Reading a nanobody interface, one mutation at a time

The surface this nanobody covers is a patchwork of loops, strands and helical segments, where acidic side chains lie beside hydrophobic ones. It belongs to 2-C-methyl-D-erythritol 4-phosphate cytidylyltransferase from Alteromonadales. All structures and effects on binding here are computed rather than measured, and they may be mistaken.

Target sequence: MKQVKIAAIVPAAGVGSRMQSALPKQYIKINQQTVLEHTLNKLLSVAAIEHIMVAISPDDMWFGELGINDEKITCTEGGAQRANTVLNALTLLKDQGVDWVLVHDAARPLVHSSDIELLIDRCLSSQTGGILASKVKDTIKQGGQFIEATVPRDALWQALTPQMFQVDLLFHALTNALNAGFIVTDEASAMEHAQHPVMLIAGRSDNIKITTPEDLILAEFYLSTTRSLETQ

Starting nanobody: QWQLVESGGGLVQAGGSLRLSCTASGFLFSEKWMGWYRQTAGNEREWVAFIFRDGSTAYADSVKGRFTISRDNAKNTVYLQMNSLKPEDTAVYYCATGRWEGYKVSLYWGQGTPVTVSS

Here is the predicted structure of the unmutated complex.
């Protein structure tokens, strides 16, 4: 049987645009480890992922201080936008003969390895890209200052990461999106624009992206609980 | 061979000022961020001030308003102007930047310059 090569990309090149903040959110510490370190540990726990490429800003002054020496983890410089950052990493992965890639947000430290493994299994068995997602539970309103409509939620999903795609397909989709001036919000949106099918794989709703101080409090709680389960 | 050489440390009374310098060689200075860190006895080094390649800056909360980082790319030098010094600022001060070896990055440190602030 051919052995499929799978890698992960962690885009971490965004220097926070929050006013007055010098510390990007991926470098905030929870339980004496940064959010980024927690995120990388989740990816390292998945044996099928042979390589993790972290894309950092040329002005990143924090990553080198972490002292990460795992042979699976390498760095590259990010680009002007998320799409450029992912493309730079994909170019290197193509040269290394990687078949499939997971793109995972640096600020999502709570993902369960079982969800990642399910995503990998479903993408490989169907030979189709996919994303972790959670069904919308709350009523969704469309509007500005005033409500315009209630959006039917039965078919609505919140996109999560990882998002998993064949390296060659994602490379071409992102390249075409950039050349067309299409704003890429996630990797799936580039694949959609290129008219590739993308599966929705139900994942846990606690796979949140840390964006607020409240998210940090919640993440600390879940990491304490998850850490206990993972050490079993 | 990379080199970072700090200077300008010394003994100063509380409320006083010092200006630290760090001269770099062996790499393209204008293409690197530069930072100042400090270390007190028995503690880990902590960042103090940071200057990006475009000249924008960031400061630790403990030094905001008192310390100013700047760079002179023509002289391959980064500075730390330290005003209104407090005894808590007593430390060995290091300049640093990122060093890439292939696809790995780590901090590269200078030798350090001691600063003592007497009460």

Residues are numbered sequentially along each chain, not by an antibody scheme. Each step makes one mutation in the baseline, the best design so far.

What does Tyr103→Leu do in the binder's CDR3? The calculation favors it, and it enters the baseline. The tyrosine lies against target Thr74 and Leu92, with a backbone-to-backbone hydrogen bond to target Cys75. Leucine gives up Leu92 but keeps the rest, which suggests that the aromatic ring is dispensable. Elsewhere, target Met61 trades its contact with binder Trp47 for one with binder Phe52. These shifts do not clearly explain the gain.

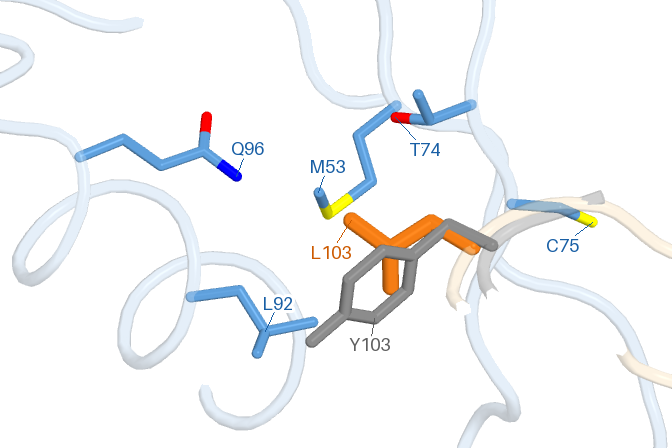
Tyr103→Leu, with the old side chain in gray, the new one in orange, and target residues including Thr74, Cys75 and Leu92 in blue. The close-ups each come from a single predicted structure, whose polar contacts are dashed; the text counts only contacts that most of the models share.

How does Arg53→Tyr fare in CDR2? The modelled interaction gets much weaker, so arginine stays. It rests against target Pro58 and Asp59 and forms a salt bridge with the aspartate. The tyrosine variant cannot be placed reliably on the target, so its contacts are unknown, but losing the charge pair is a plausible cause.

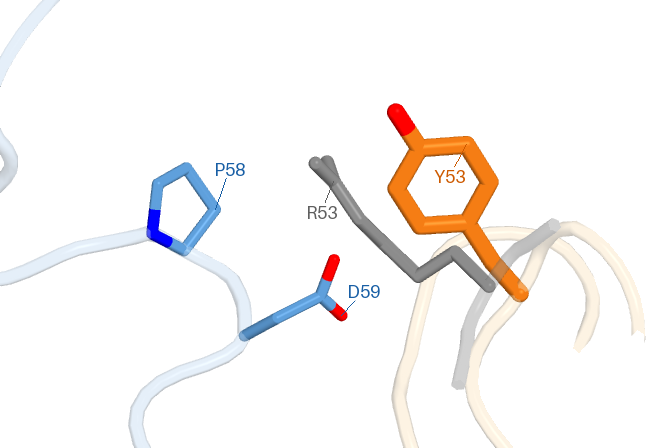
Arg53→Tyr, laid onto the baseline's pose beside target Pro58 and Asp59.

And what about Arg53→Asp at the same position? It is strongly disfavored by the calculation, and the baseline keeps Arg53. Again, no dependable binding arrangement emerges. Aspartate would remove the salt bridge and put a negative charge near target Asp59. Taken together, the two replacements suggest that this spot needs arginine's positive charge, its reach, or both.

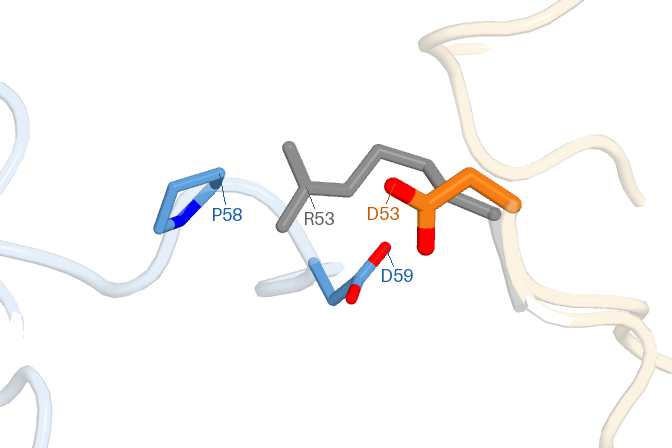
Arg53→Asp, superimposed on the baseline's pose with target Pro58 and Asp59.

What follows from Trp33→Tyr in CDR1? Predicted binding drops sharply, and the mutation is set aside. Tryptophan covers target Asp59, Asp60 and Met61 and donates a hydrogen bond to the Asp60 backbone. With tyrosine, the nanobody's placement becomes uncertain. Both side chains are aromatic and can donate a hydrogen bond, but their shapes differ, and tyrosine may fit this loop poorly.

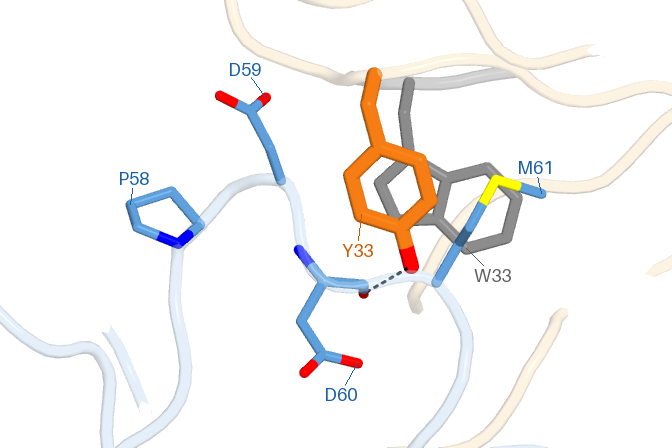
Trp33→Tyr next to target Asp59, Asp60 and Met61.

How does the interface respond to Phe52→Leu in CDR2? The modelled interaction gets stronger, and Leu52 is carried forward. Phenylalanine touches target Asp59 and Met61, whereas leucine touches only Asp59. Meanwhile binder Phe50 gains a contact with target Trp62, so the smaller side chain may let its neighbor settle against the target.

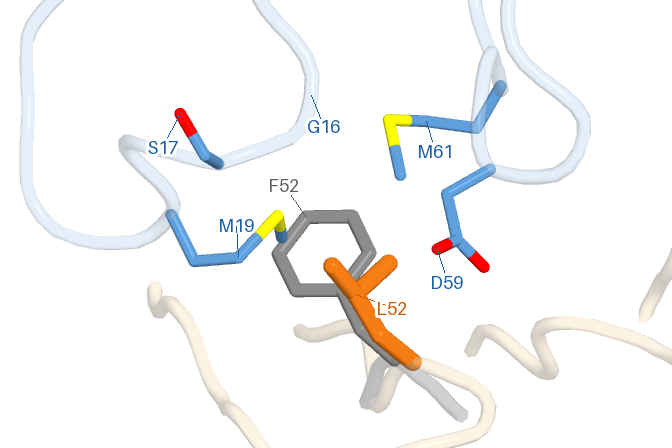
Phe52→Leu among target residues including Met19, Asp59 and Met61.

What happens with Ala58→Leu, farther along CDR2? This mutation is favored by the calculation and joins the baseline. Alanine contacts target Met19, while leucine meets target Ala22 instead. A longer hydrophobic side chain may fill the space beside this part of the target more fully.

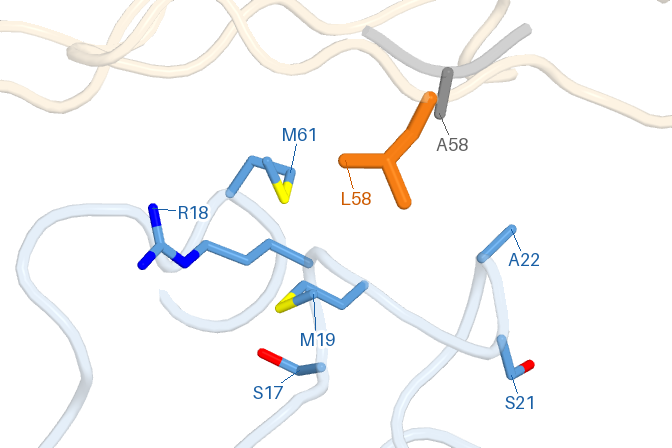
Ala58→Leu with nearby target residues, including Met19, Ala22 and Met61.

Back in CDR1, what is the effect of Trp33→Pro? Predicted binding strengthens, making this variant the baseline. Proline keeps the contacts with target Asp59 and Met61 but loses Asp60, hydrogen bond included. Elsewhere, binder Tyr37 and Trp109 now reach target Glu65, and binder Trp47 reaches target Leu23. Proline is compact and restricts the backbone, so it may shape the loop in a way that brings these framework residues closer.

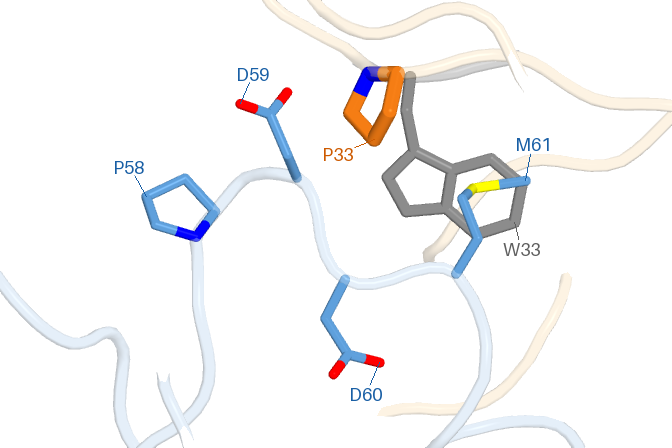
Trp33→Pro beside the target stretch from Pro58 to Met61.

Where does Phe50→Leu in CDR2 leave the design? The calculation rates it about the same, and Phe50 is retained. Either side chain lies against target Met61 and Trp62. With leucine, binder Tyr37 and Leu107 gain packing against target Met61, while Tyr37 loses target Glu65. Hydrophobic cover seems to be enough here, with or without a ring.

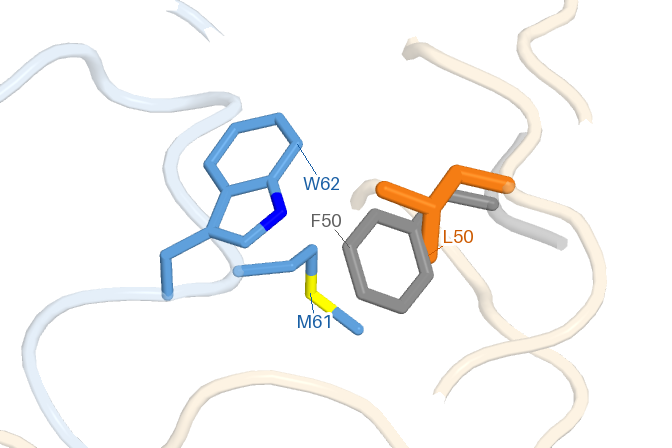
Phe50→Leu facing target Met61 and Trp62.

What comes of Met34→Leu in CDR1? The modelled interaction is essentially unchanged, so methionine remains. Both residues only graze target Met61, which probably leaves little for this exchange of hydrophobic side chains to alter.

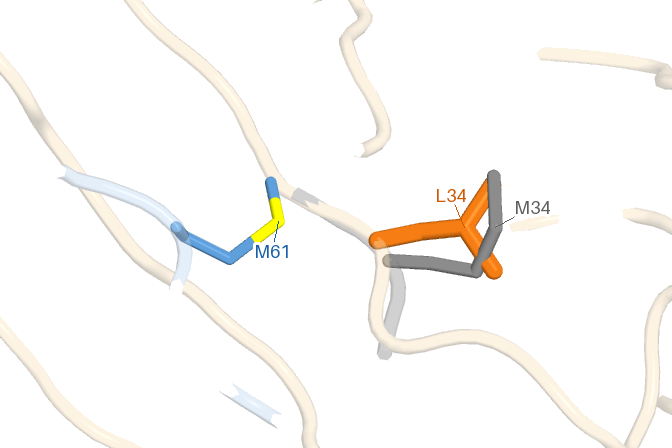
Met34→Leu shown with target Met61.

How does Ala96→Tyr play out at the base of CDR3? It is disfavored by the calculation and is not kept. Alanine only brushes target Met61, and tyrosine makes fuller contact with it. However, binder Tyr37 loses its hydrogen bond to the Met61 backbone, and binder Trp47 and Trp109 part from target Leu23 and Glu65, respectively. The bulky ring may act as a wedge, gaining a local contact at its neighbors' expense.

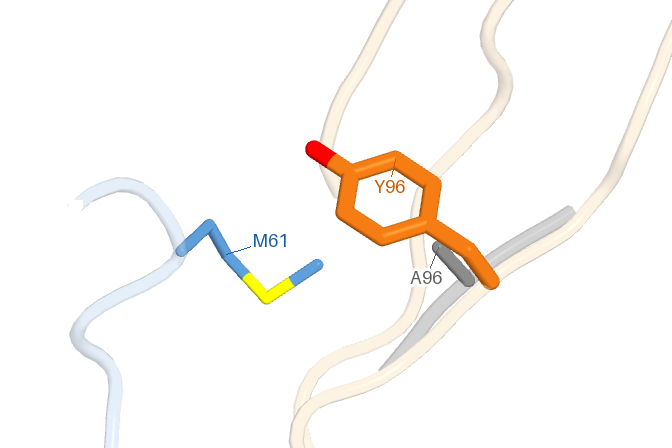
Ala96→Tyr alongside target Met61.

What does the calculation make of Pro33→Leu in CDR1? The modelled interaction becomes far weaker, and proline holds its place. Proline sits against target Asp59 and Met61, but the leucine variant yields no trustworthy complex to compare. Since tryptophan is tolerated while tyrosine and leucine are not, size alone cannot explain this position. Exact shape and backbone conformation are likelier factors.

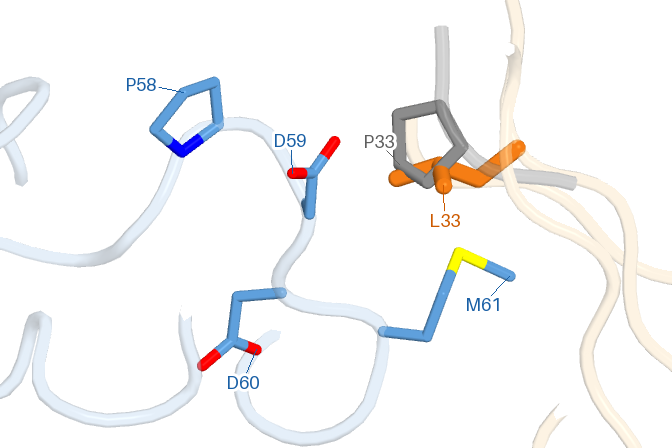
Pro33→Leu near target Pro58, Asp59, Asp60 and Met61.

What if CDR2 carries Leu52→Val? Predicted binding stays about level, so the baseline keeps leucine. Valine makes the same contact with target Asp59. Given the earlier result with phenylalanine, this position appears to suit a modest aliphatic side chain without demanding an exact length.

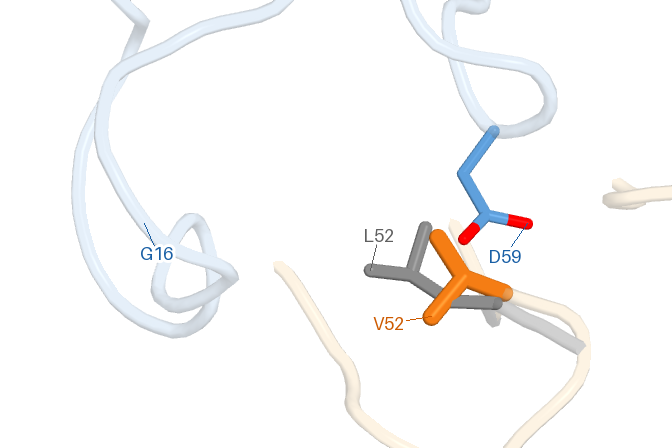
Leu52→Val with target Gly16 and Asp59.

How does Leu107→Thr in CDR3 compare with the baseline? The calculation has no clear preference, and Leu107 stays. Leucine leans on target Gly64 and Glu65, while threonine instead forms a hydrogen bond to the Glu65 backbone. The polar bond may roughly repay the lost packing.

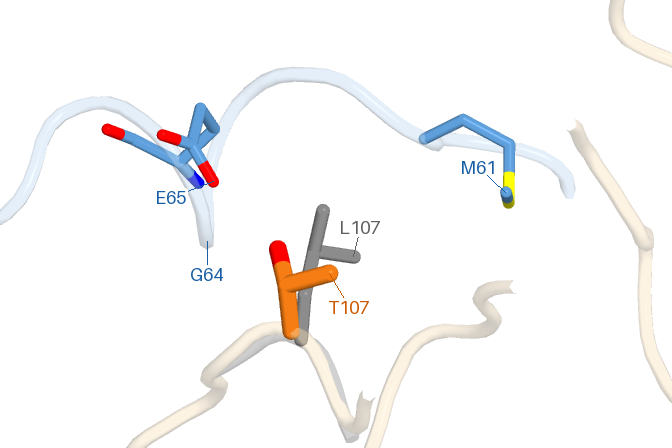
Leu107→Thr beside target Met61, Gly64 and Glu65.

What is the result of Ser106→Lys, next door in CDR3? The modelled interaction holds roughly steady, and the mutation is not adopted. Serine just skims target Gly64, and lysine adds only a glancing contact with target Asn69. Its charge finds no salt bridge, which may be why it matters so little.

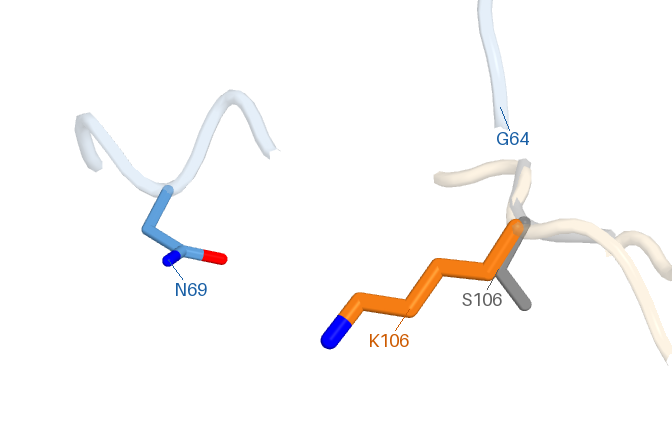
Ser106→Lys near target Gly64 and Asn69.

The best design of the series combines Trp33→Pro, Phe52→Leu, Ala58→Leu and Tyr103→Leu. The calculation favors it over the start by a wide margin and models its interface with confidence.

Final nanobody: QWQLVESGGGLVQAGGSLRLSCTASGFLFSEKPMGWYRQTAGNEREWVAFILRDGSTLYADSVKGRFTISRDNAKNTVYLQMNSLKPEDTAVYYCATGRWEGLKVSLYWGQGTPVTVSS

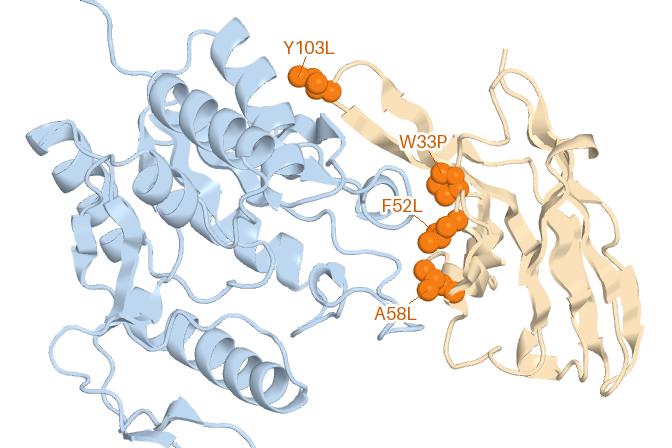
The whole final complex, with the target in pale blue, the binder in pale orange, and side chains that differ from the start as orange spheres.

What, then, does this target want from a binder? At the target loop from Pro58 to Trp62, the predictions favor binder Arg53 paired with target Asp59, proline at binder position 33, and leucine or valine at 52. They accept phenylalanine or leucine at binder position 50 and prefer leucine to alanine at 58, where it rests on target Trp62 in the final model.

Along the target strand from Ile73 to Glu77, the favored design uses binder Leu103 and Lys104 for hydrogen bonds to the target backbone, with binder Trp100 and Val105 supplying packing. Binder Tyr37, Trp47 and Trp109 add framework contacts, and binder position 107 meets target Glu65 about equally well with leucine or threonine. Of these positions only 103 and 107 are varied, so the others' roles rest on modelled contacts alone.

The predictions argue against tyrosine or aspartate at binder position 53, tyrosine or leucine at 33, and a bulky tyrosine at 96. Overall, they favor keeping the salt bridge and surrounding it with compact, well-fitting nonpolar side chains.